# Interface mutations in a minibinder against the SunT peptidase domain

Target, the peptidase C39 domain of the Bacillus subtilis sublancin-processing transporter SunT: QFNSHDCGLACISSILKFHNLNYGIDFLLDLIGDKEGYSLRDLIVIFKKMGIKTRPLELQENKTFEALKQIKLPCIALLEGEEYGHYITIYEIRNNYLLVSDPDKDKITKIKKEDFESKFTNFILEI

Starting minibinder, 77 residues: NNIIPLFGEDEYEYTPESQEALLAAAERRLARLERRRGSSAARERKIRRLRATIELWRNNPEAFDEEQWDEAFLLIA

Co-folded model of the target and the binder:
């Protein structure tokens, strides 16, 4: 029941690290509290407490990558899961794949655009 | 044009536009879950929760508060 409850916080940590700010999950937990899952509102609250403005957005279907090109990267994207949803950080959009940080994996990975589209909820957080 | 803000700027509350978008996303998610072959207890629970959430919103949208919108957001994933 808590399998994906840390993934949003891990994505925040990855965004912060990209900007040379080093904050771990424990610090973020102190800001928002331990919850079963984190909505985009929860992630926004964490960033707001750190003085960072964000834009929570829904991208319209059928134009996902055209819309993503308009988004400041890295951003946080919400993917569908079997039981729980999953946040990832998108660093780059390339011709056939995206470079992402998936909290379930230890490293930046590539996701094919088709695979991303099949799981993407159309919700993102721009930072 | 292809990008819809999810919350109002000053209060971080779901707007009528984002509420409609969230409901549409919930309906799409439910349809995908119902069409998959096979089943699991977790998936069946999610289907039941999505149905209940969609029905509550359709039948009594004024009783739907911010916590219920946050739960709906969690369910579409």

The binder's N-terminal strand pairs with the target backbone at P56, E58 and Q60. Its helices cover a hydrophobic patch around target F123 and reach target L40, R41 and the acidic loop containing target E80. Below, residues not labelled as the target's belong to the binder.

All structures and binding effects are computed, and none was measured. Each mutant is compared with the reference, the best design so far, and its mutations are carried forward only where stated.

## 1. N1Q, E55D

Predicted affinity (N1Q, E55D): no departure from the reference. Either amide at position 1 only grazes target Q60, and position 55, in helix 2, makes no lasting contact with either acid.

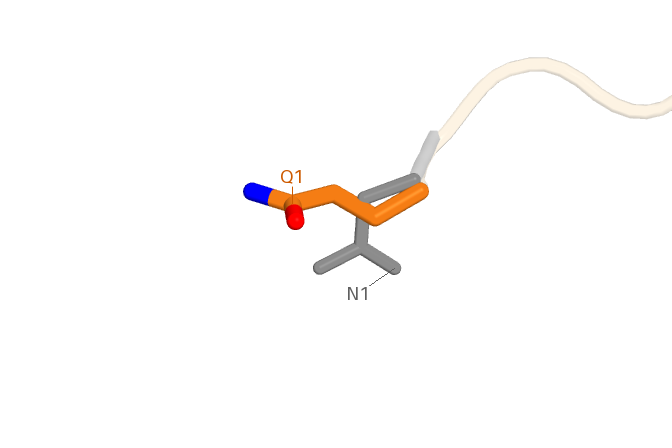
N1Q, with the old side chain gray and the new one orange; target residues, blue in other close-ups, are too distant to appear. Only one of the repeated predictions is pictured each time, with dashes for its possible hydrogen bonds; the description keeps to bonds found in a majority of the models.

## 2. I4N, R28K

With I4N and R28K, the target is expected to find the binder an unchanged partner. Strand residue 4 keeps its backbone hydrogen bond to target E58, which needs no particular side chain. In helix 1, K28 retains the salt bridge to target E61 but loses that to target E58.

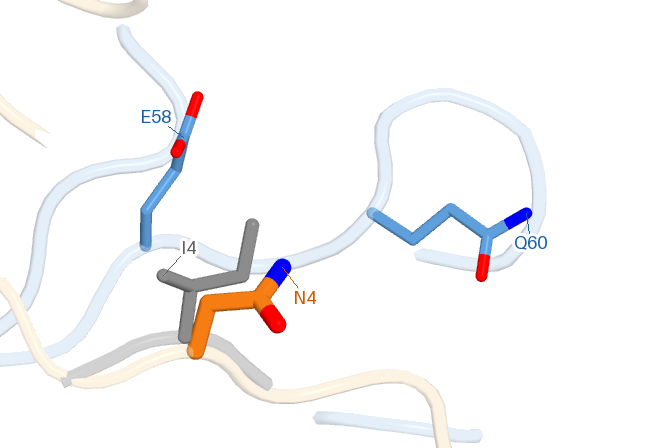
I4N beside target E58 and Q60.

## 3. N1Q, R29H

Against the reference, N1Q with R29H likely wins on predicted binding. In helix 1, R29 formed a salt bridge with target E80 and a hydrogen bond to target G81, whereas H29 rests against target T121 and F123. R32 also switches from target E80 to target E58. Since N1Q changed little in mutant 1, the ring's fit to this patch is the likelier cause. Both mutations are kept.

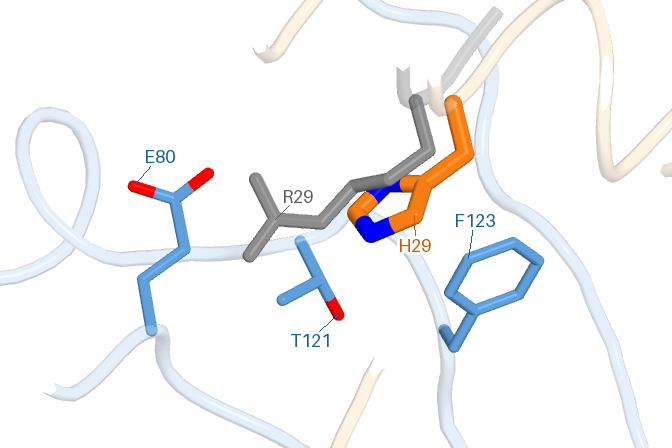
R29H near target E80, T121 and F123, with the old binder overlaid on the new pose.

## 4. A42Y, R43H

A42Y with R43H has no effect on modelled binding. In helix 2, tyrosine lies against target E82 and E83, which alanine hardly reached, while H43 gives up arginine's salt bridge to target E80. The changes may cancel, or both may be minor.

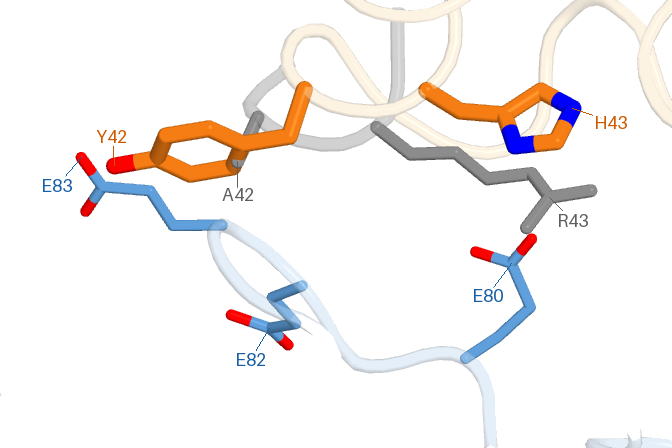
A42Y and R43H with target E80, E82 and E83.

## 5. N2D, P5E

Predicted affinity (N2D, P5E): level with the reference. D2 preserves the backbone bond to target Q60 and contact with target K63, but leaves target A67. E5 touches target L57, as proline did, and adds a salt bridge to target R55 without evident benefit.

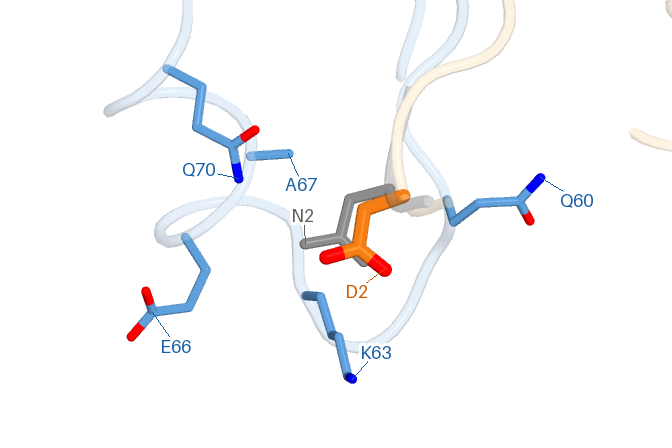
N2D among target Q60, K63, E66, A67 and Q70.

## 6. H29F, S40N, R43Y

Introducing H29F, S40N and R43Y is expected to make the binder a tighter partner. F29 offers a more hydrophobic ring to the same target residues, T121 and F123. Y43 trades a salt bridge with target E80 for packing against target G81 and E82, and R37 takes over that bridge. Loop residue 40 stays out of contact. No mutation can be credited alone, and all three are kept.

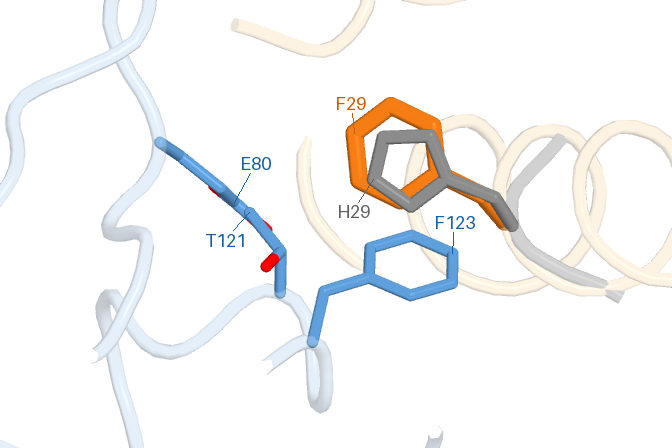
H29F with target E80, T121 and F123.

## 7. R28K, I76F

R28K with I76F likely loses to the reference on computed binding. K28 keeps the salt bridge to target E58 but not arginine's packing, and the R32 bridge to that glutamate disappears. Residue 76, in helix 3, still contacts target F123. R28K was tolerated in mutant 2, so the bulkier F76 may be responsible, although the background differs.

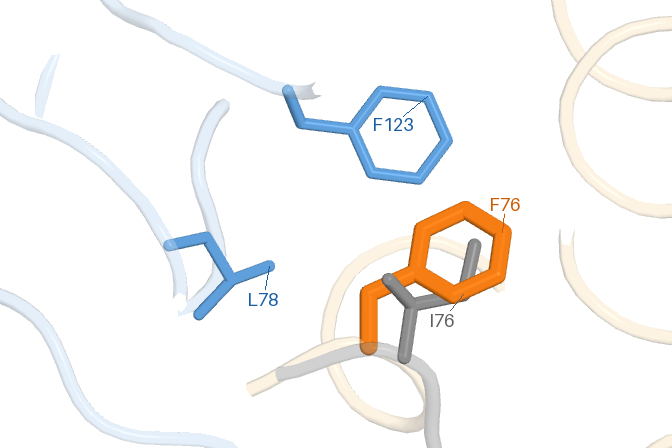
I76F beside target L78 and F123.

## 8. I4T, R35N

I4T with R35N weakens predicted binding. T4 maintains backbone pairing with target E58 but stops packing against it. N35, in helix 1, loses arginine's salt bridge to target E61. Because position 4 earlier accepted asparagine, the lost charge is the more plausible cause.

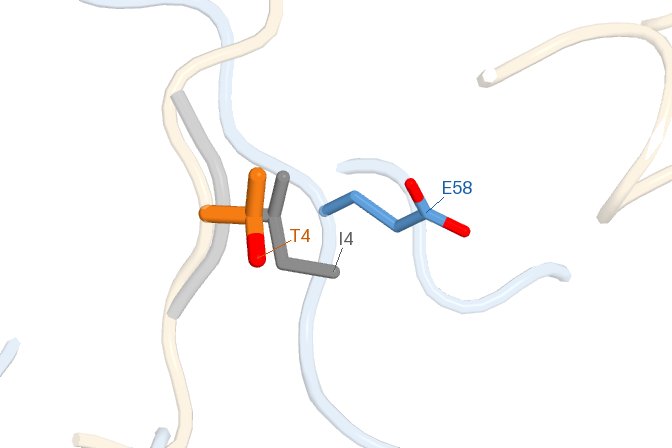
I4T beside target E58.

## 9. P5E, A41P, L75P

Predicted affinity (P5E, A41P, L75P): no departure from the reference. Where proline only brushed the target strand, E5 again pairs with target R55, again without net gain. Helical positions 41 and 75 lack stable target contacts before and after.

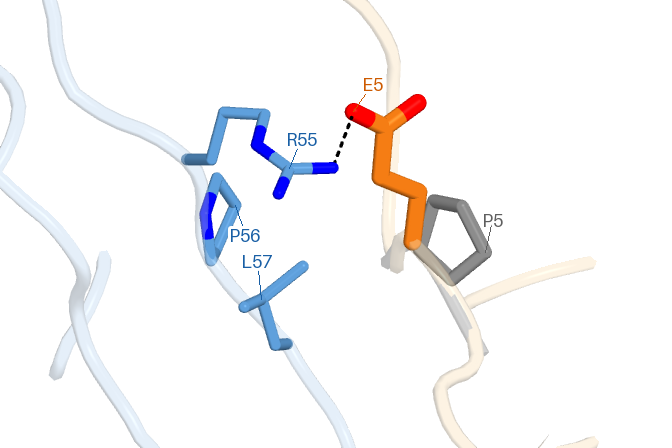
P5E with target R55, P56 and L57.

## 10. N2D, L74A

With N2D and L74A, the target is predicted to find the binder a tighter partner. D2 retains asparagine's contacts and adds a salt bridge to target K63 and a hydrogen bond to target Q70. L74A trims a side chain that only skimmed target G37 to S39. The new charge pair may help, but N2D formed no such bridge in mutant 5, which tied, so the credit is uncertain. Both mutations are kept.

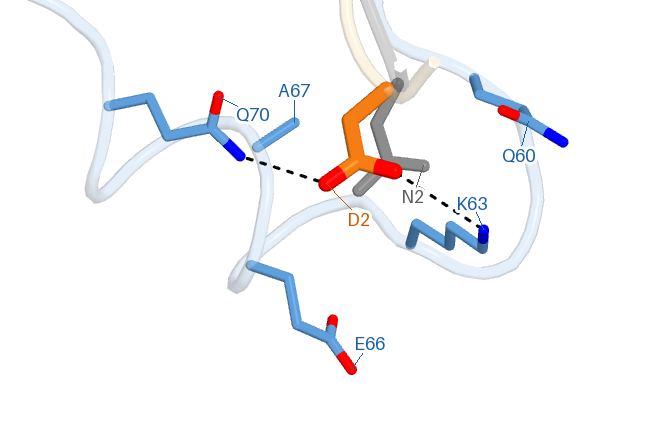
N2D with target Q60, K63, E66, A67 and Q70.

## 11. A41P, I76L

A41P with I76L likely ties with the reference on modelled binding. Position 41 remains off the interface, and leucine meets target F123 as isoleucine did, suggesting that either aliphatic shape fits.

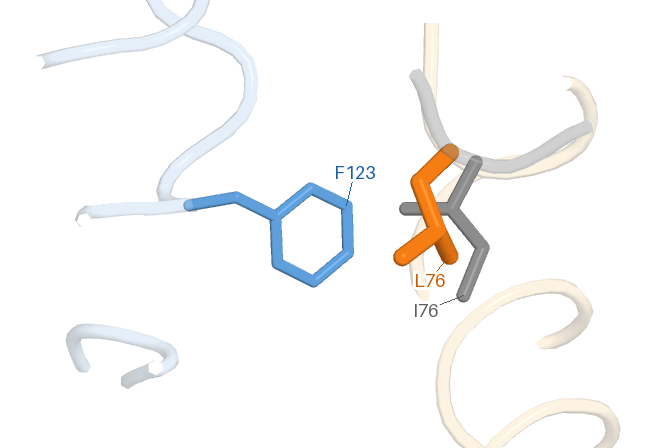
I76L beside target F123.

## 12. L6S, Y14E, R32Q

Together, L6S, Y14E and R32Q greatly weaken predicted binding. S6, just past the strand, keeps its backbone bond but loses leucine's packing against target P56 and F123. Loop residue 14 exchanges packing against target R41 for a salt bridge. In helix 1, Q32 loses arginine's bridge to target E58 and hydrogen bonds to target T121 and N122. Both nonpolar and polar losses may contribute.

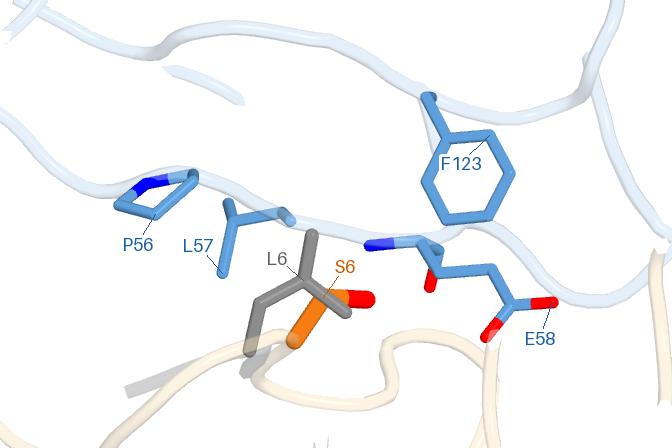
L6S with target P56, L57, E58 and F123.

## 13. F29V, Y43H

Predicted affinity (F29V, Y43H): level with the reference. V29 still reaches target F123, though not target T121, and H43 loses tyrosine's contacts with target G81 and E82. Neither large ring appears essential, and a smaller nonpolar residue may suffice at 29.

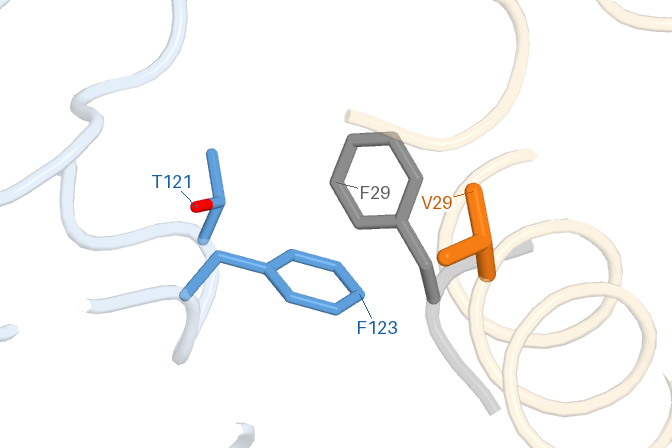
F29V with target T121 and F123.

## 14. R36N, F73E

R36N and F73E are expected to make the binder a far looser partner. In helix 1, N36 loses a salt bridge to target E80 and hydrogen bonds to the backbone of target E117, S118 and F120. In helix 3, E73 gains hydrogen bonds to the backbone of target L40 and R41 but puts a charge where a ring packed. Either the lost network or the cost of desolvating glutamate could dominate.

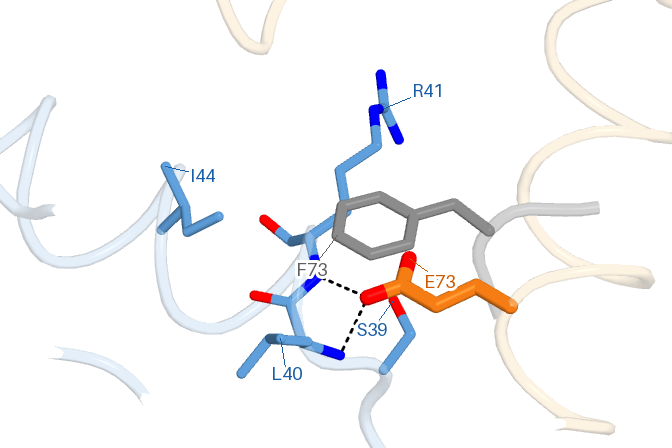
F73E among target S39, L40, R41 and I44.

## 15. R37P, Y43R

R37P with Y43R likely loses on predicted binding. P37 removes a salt bridge to target E80 and a hydrogen bond to the backbone of target S118, and may distort the end of helix 1. R43 leaves target G81 and E82 to pair with target E80, apparently without compensating.

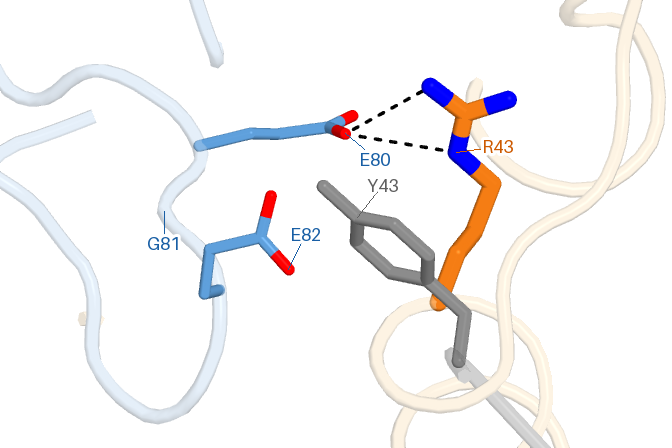
Y43R with target E80, G81 and E82.

## 16. D2N, F29R

D2N with F29R slightly weakens computed binding. N2 loses the salt bridge to target K63 and the hydrogen bond to target Q70. R29 preserves packing against target T121 and F123, perhaps limiting the damage, and pairs with target E80 as R37 lets go.

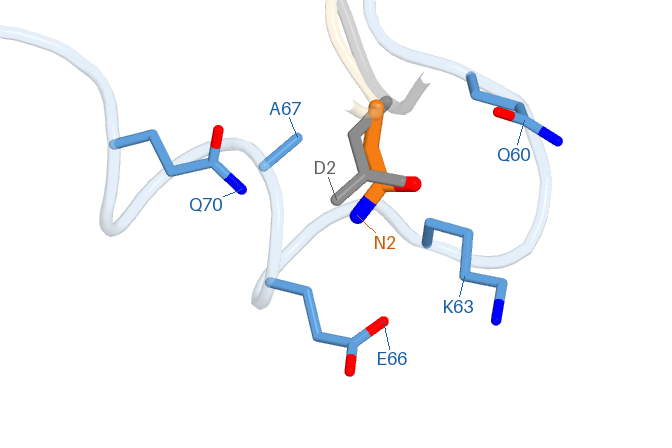
D2N among target Q60, K63, E66, A67 and Q70.

## 17. Y14G, R32Q

Predicted affinity (Y14G, R32Q): a decline from the reference. Glycine removes the packing against target R41. Q32 forms hydrogen bonds with target F120 and N122 but cannot replace the salt bridge to target E58. The larger drop in mutant 12 suggests a role for L6, although position 14 also differs between them.

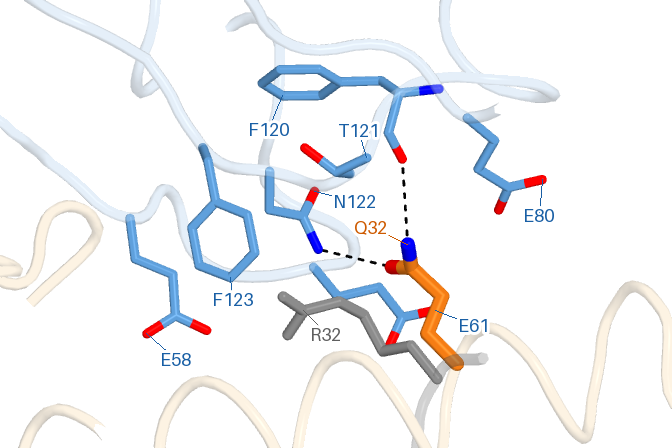
R32Q with target E58, E61, E80 and F120 to F123.

## Final design and target preferences

The best design is mutant 10: QDIIPLFGEDEYEYTPESQEALLAAAERFLARLERRRGSNAAYERKIRRLRATIELWRNNPEAFDEEQWDEAFALIA

It carries N1Q, N2D, R29F, S40N, R43Y and L74A. It is predicted to bind far better than the start, with moderate confidence in the modelled interface.

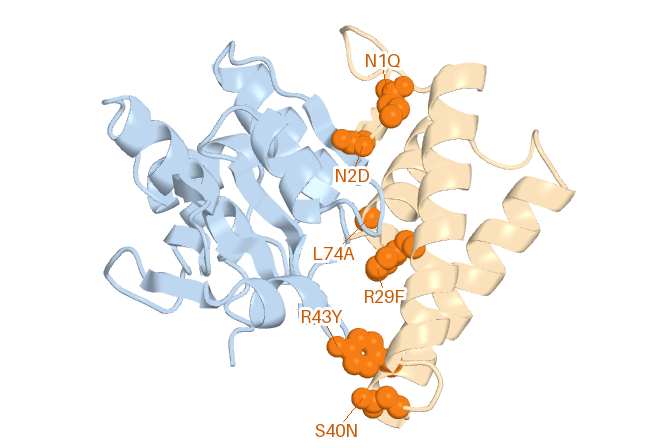
The final complex, with the target pale blue, the binder pale orange and the mutated side chains as orange spheres.

The predictions favor backbone pairing along target P56 to Q60, flanked by leucine at binder position 6 and probably aspartate at 2, facing target K63. Around target F123, they favor a nonpolar residue at 29 and isoleucine or leucine at 76. Aromatic residues at 14 and 73 appear to suit the surface around target R41, while arginines at 32, 35, 36 and 37 complement target E58, E61, E80 and nearby backbone carbonyls.

Because the mutations came in groups, these assignments are inferences. The predictions argue against removing those arginines, shrinking 6 or 14, charging 73 or enlarging 76. An added salt bridge from position 5 brings no computed benefit.